Biochemist: The target is a YbjN domain-containing protein from a Geodermatophilaceae bacterium.

Target sequence: MTDPRAVVQAALSEVTDAPLVTDEEGDQTFVVDGVPAFIQHGRLGADVNLLTLTCLAASGQPLSPALDRWVHERNAAMLLGGIVLLTGPEATADVLVRYCLPSDSLDAARLRSVLLPVIAAASDVRRELVAWQAERI

Starting minibinder sequence: EEEEEEEEEEEEFEAFLREFADAGYEGLRARGKDEEEIEEILREALSELYEHRDVFFRIRRLQ

Predicted complex (target, then binder):
Amino acid sequence: MTDPRAVVQAALSEVTDAPLVTDEEGDQTFVVDGVPAFIQHGRLGADVNLLTLTCLAASGQPLSPALDRWVHERNAAMLLGGIVLLTGPEATADVLVRYCLPSDSLDAARLRSVLLPVIAAASDVRRELVAWQAERI
Amino acid sequence: EEEEEEEEEEEEFEAFLREFADAGYEGLRARGKDEEEIEEILREALSELYEHRDVFFRIRRLQ
Repeated sequence: MTDPRAVVQAALSEVTDAPLVTDEEGDQTFVVDGVPAFIQHGRLGADVNLLTLTCLAASGQPLSPALDRWVHERNAAMLLGGIVLLTGPEATADVLVRYCLPSDSLDAARLRSVLLPVIAAASDVRRELVAWQAERI
Repeated sequence: EEEEEEEEEEEEFEAFLREFADAGYEGLRARGKDEEEIEEILREALSELYEHRDVFFRIRRLQ
């Protein structure tokens, strides 16, 4: 029996100095390379455990058709995970990168090999979005 | 009533940040980082979390 929360901690501790906290509900939070990341553990039906990674690429972005098109096009280039706009207050949205995978047969090395590329993609999205916003002036 | 709910969320977030700092400190210390390195790493991580505190609650609601 393998606790997926411990697998996450093992996966991260070997490759990053990121601090990580696991709360009483088992949800995990860490910050890697300036990207806040959140892992939630859940189920798909009765038979499958799931792990969902949510990375915060940018917050409070003004909604616009141009941003929608940028996200749509950038999503087509995503290898793992996808970009999600989470609507916030006053016509803004947070730009998240999310990825979900089955967690029933995890080991730390395999988990690391998918989590890090998704986090790196979120870091790339943040950098690219900042550059894109600066060019729109 | 609304003021009381906002106070509970602020308290919950602050407790989370303290827990994050404490767990992060112990983890980094166990890995051999000195005090100055730990403080710099945690300062940067806590700043990112605090700057985006409203998103923290919205993300928790996604599940």

Structural biologist: Every structure and outcome here is predicted, and none is measured.

Biochemist: The first variant combines Phe16Asn and Leu49Lys. Binder Phe16 rests on target Val21 and Thr29, and binder Leu49 on target Val31. Does it outperform the starting design at binding?

Structural biologist: No, it is predicted to underperform badly. No reliable pose emerges, so its contacts are unknown. Polar side chains probably cover those valines poorly, though neither replacement can be blamed alone.

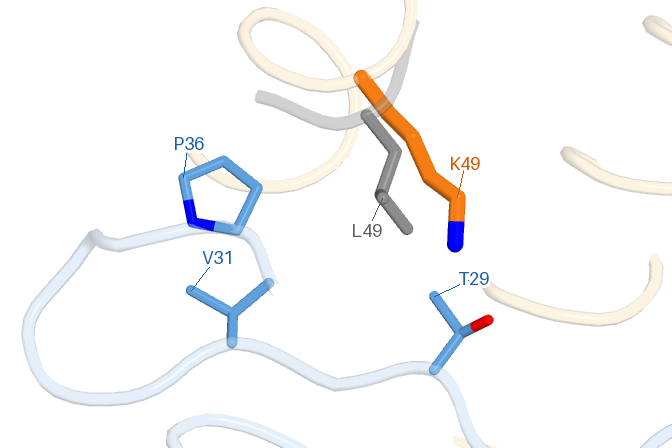
Leu49Lys near target Thr29, Val31 and Pro36, with the old side chain gray, the new one orange and target residues blue. Here and below, any dashes link polar atoms that lie close in one sampled model; the text counts only contacts that most of the models share.

Biochemist: Binder Arg58, in the third helix, forms a salt bridge with target Asp94. How does Arg58Ala change binding?

Structural biologist: It erodes predicted binding. The new contacts are uncertain, but alanine has neither the reach nor the charge to pair with that aspartate, a likely reason for the loss.

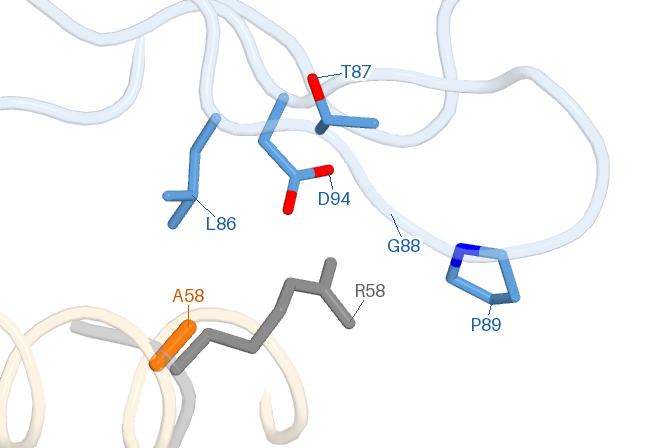
Arg58Ala with target Leu86, Gly88 and Asp94.

Biochemist: In the second helix, binder Glu48 touches target Gly34 and pairs with target Arg126. Is Glu48Lys expected to enhance or reduce affinity?

Structural biologist: It is expected to reduce it. The pose is unresolved, though a positive lysine would presumably repel the arginine that glutamate attracts.

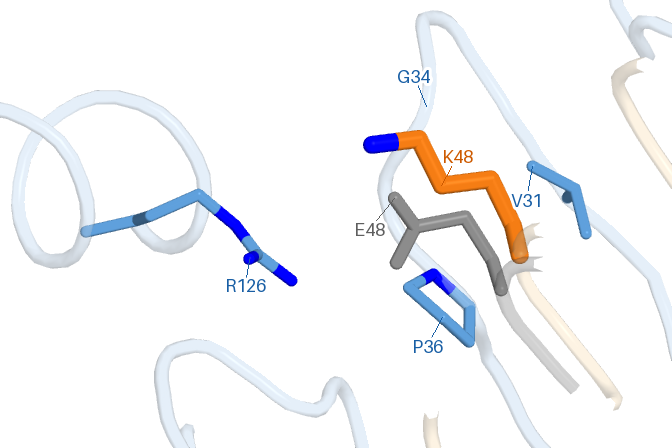
Glu48Lys near target Gly34 and Arg126.

Biochemist: The binder's terminal Gln63 only grazes target Gln40 and Gly42. Does Gln63Tyr outperform the best design so far?

Structural biologist: No, it underperforms in the prediction. The tyrosine cannot be placed with confidence, and such faint original contacts don't explain the loss.

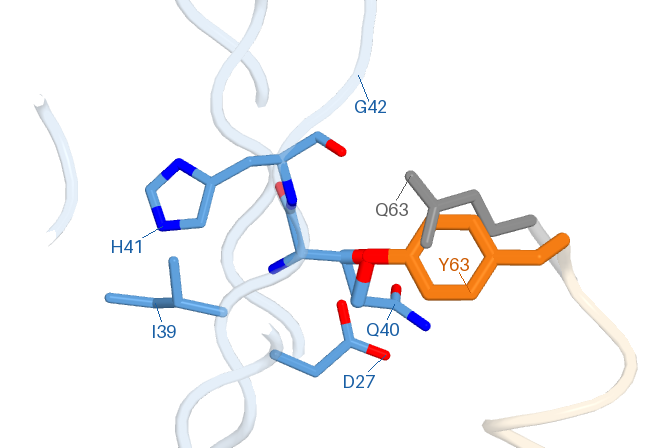
Gln63Tyr with target Gln40, His41 and Gly42.

Biochemist: Binder His52, in a loop, lies against target Leu56 and hydrogen-bonds to target Ser59. What does His52Gln do to binding?

Structural biologist: It weakens modelled binding and leaves the pose in doubt. Glutamine can also hydrogen-bond, so the missing feature may be histidine's flat ring against the leucine.

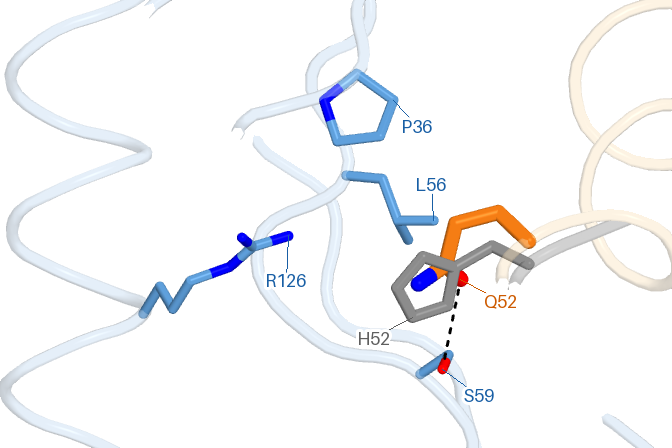
His52Gln beside target Leu56 and Ser59.

Biochemist: Binder Glu19, in the first helix, touches target Val21. Should Glu19Ser raise or lower affinity?

Structural biologist: It is expected to lower it, with no dependable view of the new contacts. Serine is shorter and less inclined to form a helix, and either could matter.

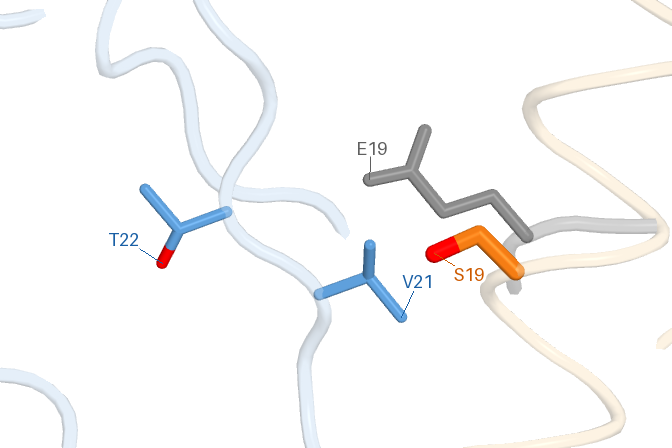
Glu19Ser near target Val21 and Thr22.

Biochemist: Binder Phe20 spreads over target Pro19, Val21, Thr29 and Phe30. Does Phe20His outperform the best design so far?

Structural biologist: No, it is predicted to fall far behind, without a settled pose. Histidine keeps a ring but is smaller and more polar, probably a poor match for this largely nonpolar patch.

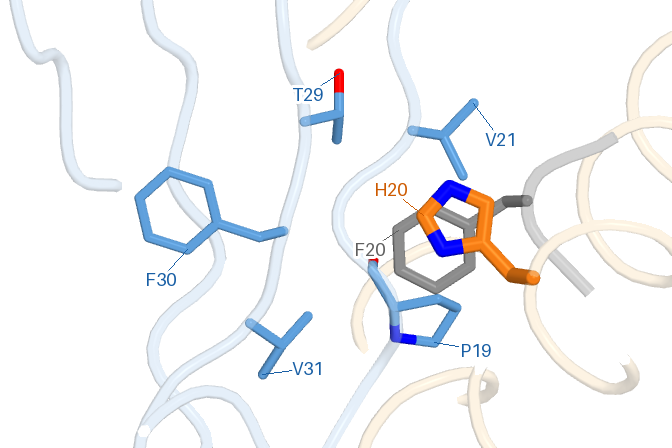
Phe20His among target Pro19, Val21, Thr29 and Phe30.

Biochemist: How does combining Glu19Asp with Leu42Gln change binding? Binder Glu19 meets target Val21, and binder Leu42, in the second helix, meets target Pro19.

Structural biologist: The pair erodes computed binding, and its contacts are unclear. Aspartate keeps the charge but sacrifices reach and helix preference, while glutamine makes a hydrophobic position polar. Either might be responsible.

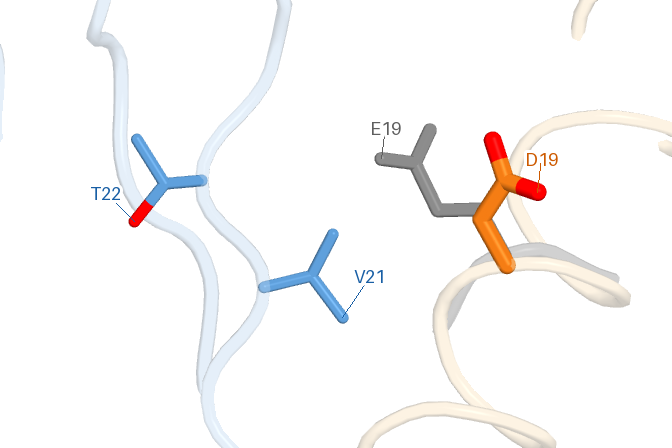
Glu19Asp with target Val21 and Thr22.

Biochemist: Take Phe20Met with Leu62Phe. Binder Phe20 covers the patch around target Val21, and Leu62, in the binder's tail, contacts target Leu86 and Arg98. Is the pair affinity-enhancing or affinity-reducing?

Structural biologist: It is expected to be reducing, and gives no trustworthy pose. Both replacements stay hydrophobic, which suggests that shape also matters at one or both positions.

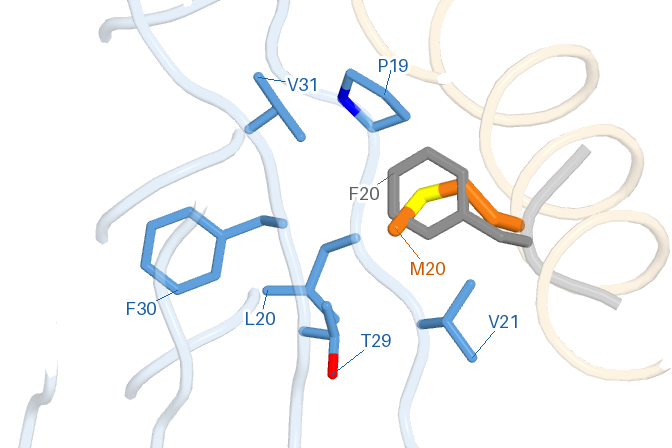
Phe20Met near target Pro19, Val21, Thr29 and Phe30.

Biochemist: Binder Leu28, in the first helix, leans on target Asp17, as binder Leu42 does on target Pro19. Does Leu28Val with Leu42Phe outperform the best design so far?

Structural biologist: No, it is predicted to underperform by a wide margin. Without a credible pose, I can only suggest that valine reaches too little or phenylalanine crowds its neighbours.

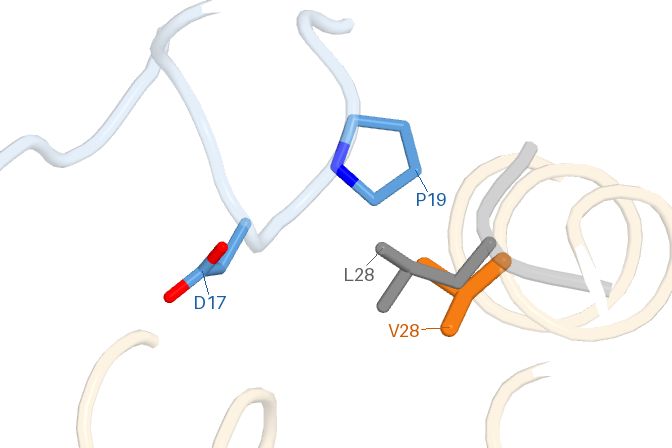
Leu28Val beside target Asp17 and Pro19.

Biochemist: In the third helix, binder Ile59 nestles against target Phe38, Thr54 and Leu96. Briefly, how does Ile59Thr affect binding?

Structural biologist: It diminishes predicted binding. The new arrangement is uncertain, but threonine, though similarly branched, probably fills less of this hydrophobic site and brings a hydroxyl that is costly to bury.

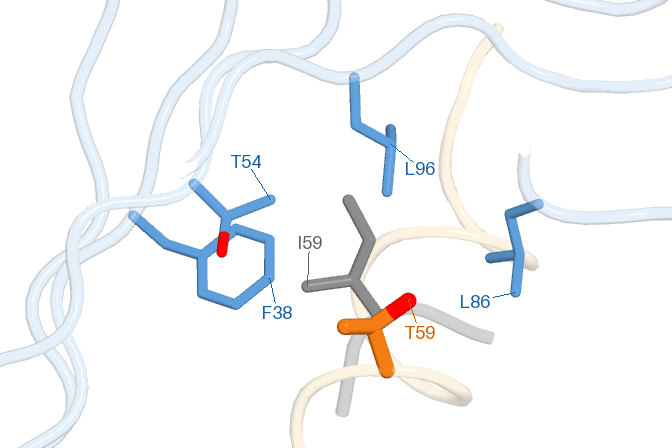
Ile59Thr among target Phe38, Thr54 and Leu96.

Biochemist: Leu42Arg changes only the binder leucine touching target Pro19. Is it expected to enhance or reduce affinity?

Structural biologist: It is expected to reduce it sharply, so the starting design remains the best design so far. No clear pose emerges. Every variant replacing this leucine has lost ground, perhaps because its size and hydrophobicity suit the local packing, including the binder's own.

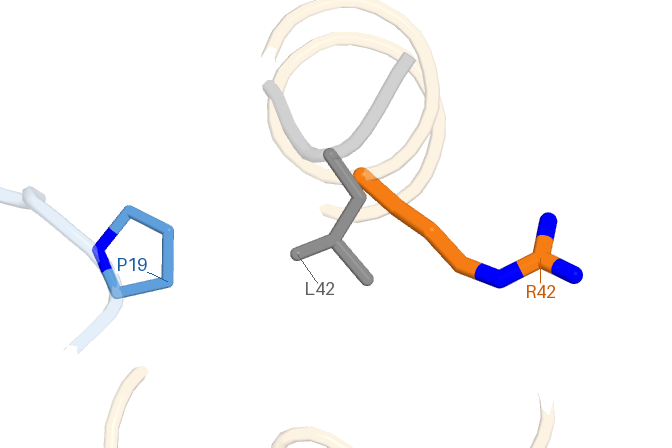
Leu42Arg laid onto the earlier design's pose, near target Pro19.

Biochemist: Binder Gly27, in the first helix, makes no consistent target contact. Does Gly27Gln outperform the best design so far?

Structural biologist: Yes, it is predicted to outperform it greatly, and is carried forward. The glutamine lies against target Pro19 and hydrogen-bonds to the backbone of target Leu20. Binder Leu28 also reaches that proline, while binder Phe20 and Leu42 leave it and binder Glu19 leaves target Val21. The gain plausibly comes from anchoring the target's loop, and replacing a flexible glycine may also steady the helix.

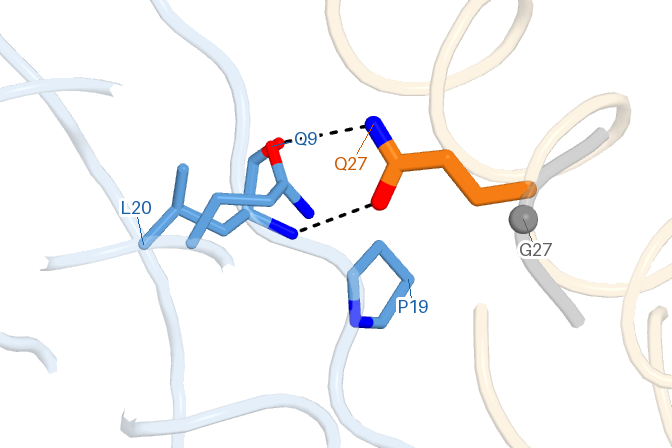
Gly27Gln with target Gln9, Pro19 and Leu20.

Biochemist: Binder Val55, in the third helix, sits against target Leu56 and Asp94. How does adding Val55Ser change binding?

Structural biologist: It boosts predicted binding and is kept. Serine still touches the leucine and now hydrogen-bonds to the aspartate. Binder Arg58 gains contact with target Gly88, while binder Leu28 loses target Asp17. A hydroxyl probably suits the neighbouring carboxylate better than valine's methyl groups do.

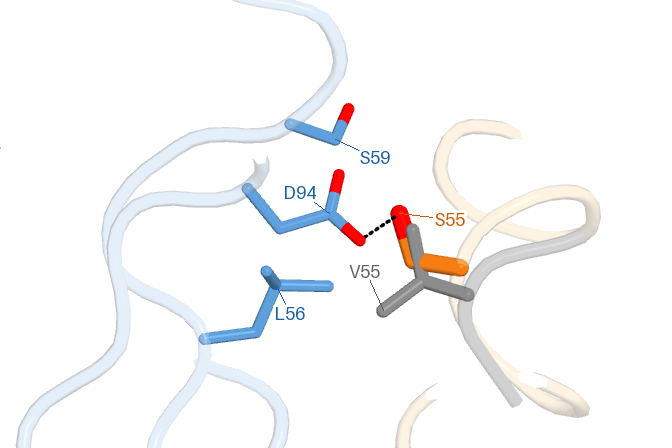
Val55Ser near target Leu56, Ser59 and Asp94.

Biochemist: Binder Ala23, in the first helix, touches target Val21, while Glu51, in a binder loop, has no lasting target contact. Should Ala23Val with Glu51Pro enhance or reduce affinity?

Structural biologist: The pair is expected to enhance it, and both join the best design so far. Valine keeps the contact with target Val21, and proline makes no persistent one. Binder Phe20 regains target Pro19, and binder Leu28 regains target Asp17. Binder Arg31 shifts its hydrogen bond from the backbone of target Asp17 to that of Ser13, and binder His52 loses target Pro36. Fuller packing by valine or a stiffer loop from proline could explain the gain, but neither is isolated.

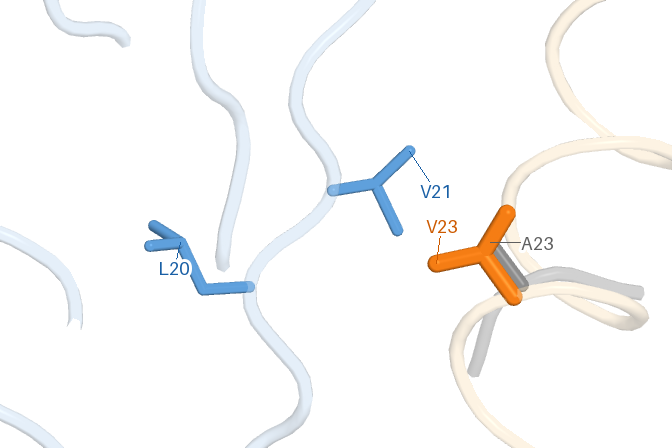
Ala23Val beside target Leu20 and Val21.

Biochemist: Binder Phe56, in the third helix, presses against target Phe38. Does Phe56Lys outperform the best design so far?

Structural biologist: No, it underperforms severely in the prediction, with no convincing pose. A flexible, charged lysine is probably a poor substitute for contact between two aromatic rings.

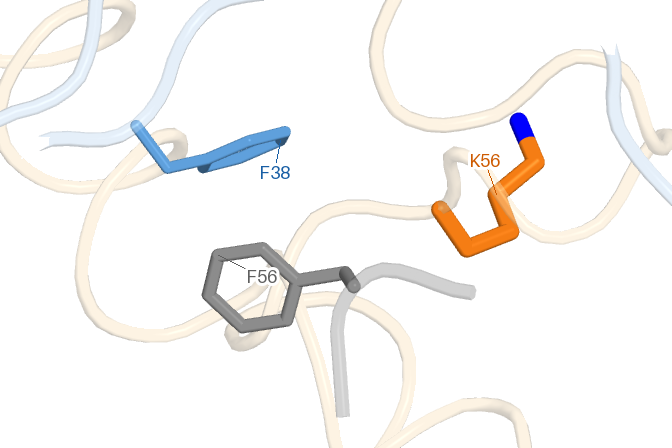
Phe56Lys laid onto the earlier design's pose, beside target Phe38.

Biochemist: What does Glu11Arg with Phe56Lys do to binding? Glu11, in the binder's first helix, has no regular target partner, whereas binder Phe56 has target Phe38.

Structural biologist: It erodes modelled binding heavily, and the contacts cannot be assigned. The lysine alone could account for that, so this says little about the arginine.

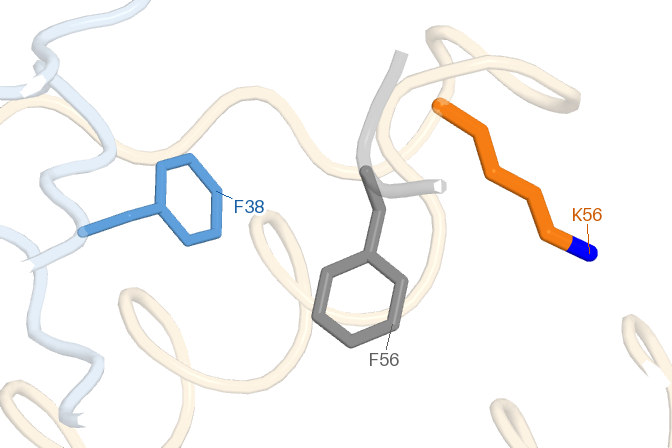
Phe56Lys from this variant, overlaid on the earlier design's pose near target Phe38.

Biochemist: Consider Phe56Lys with Ile59Leu. Both original binder residues touch target Phe38, and the isoleucine also meets target Thr54 and Leu96. Is the pair enhancing or reducing?

Structural biologist: It is expected to reduce affinity greatly, and its placement is unreliable. Leucine apparently cannot make up for the lost ring, though its own effect is unknown.

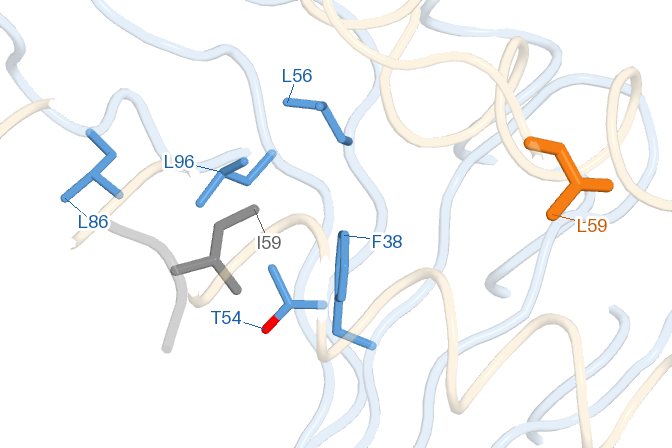
Ile59Leu laid onto the earlier design's pose, among target Phe38, Thr54 and Leu96.

Biochemist: Which design is best overall?

Structural biologist: The one carrying Ala23Val, Gly27Gln, Glu51Pro and Val55Ser. It is predicted to bind far better than the start, with a confidently modelled interface.

Its sequence: EEEEEEEEEEEEFEAFLREFADVGYEQLRARGKDEEEIEEILREALSELYPHRDSFFRIRRLQ

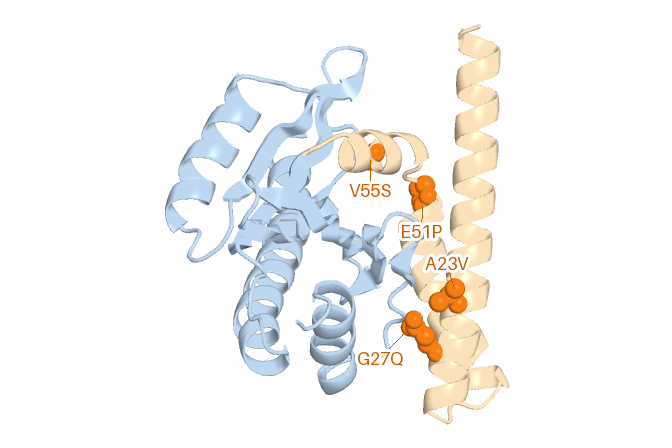
The whole final complex, with the target pale blue, the binder pale orange and side chains that differ from the start as orange spheres.

Biochemist: What does this target want from a binder?

Structural biologist: The predictions favor hydrophobic cover over the target's strands. That means aromatic rings at binder positions 20 and 56, facing target Val21 and Phe38 respectively, and isoleucine at binder position 59. Binder Phe16, Leu28, Leu49 and Leu62 extend the packing, though they are only changed in pairs.

They also favor well-placed polar partners: binder Gln27 for the backbone of target Leu20, binder Ser55 and Arg58 for target Asp94, and binder His52 for target Ser59. Binder Val23 and Pro51 are favored as a pair. In the final model, binder Arg31 and Lys33 form salt bridges with target Asp17, and binder Arg60 with target Asp23 and Asp27, but no variant tests these.

The predictions argue against polar or charged replacements at binder positions 20, 56 and 59, and against removing binder Arg58. They also disfavor arginine at binder position 42 and lysine at 48, although the final model shows neither Leu42 touching the target nor Glu48 paired with target Arg126.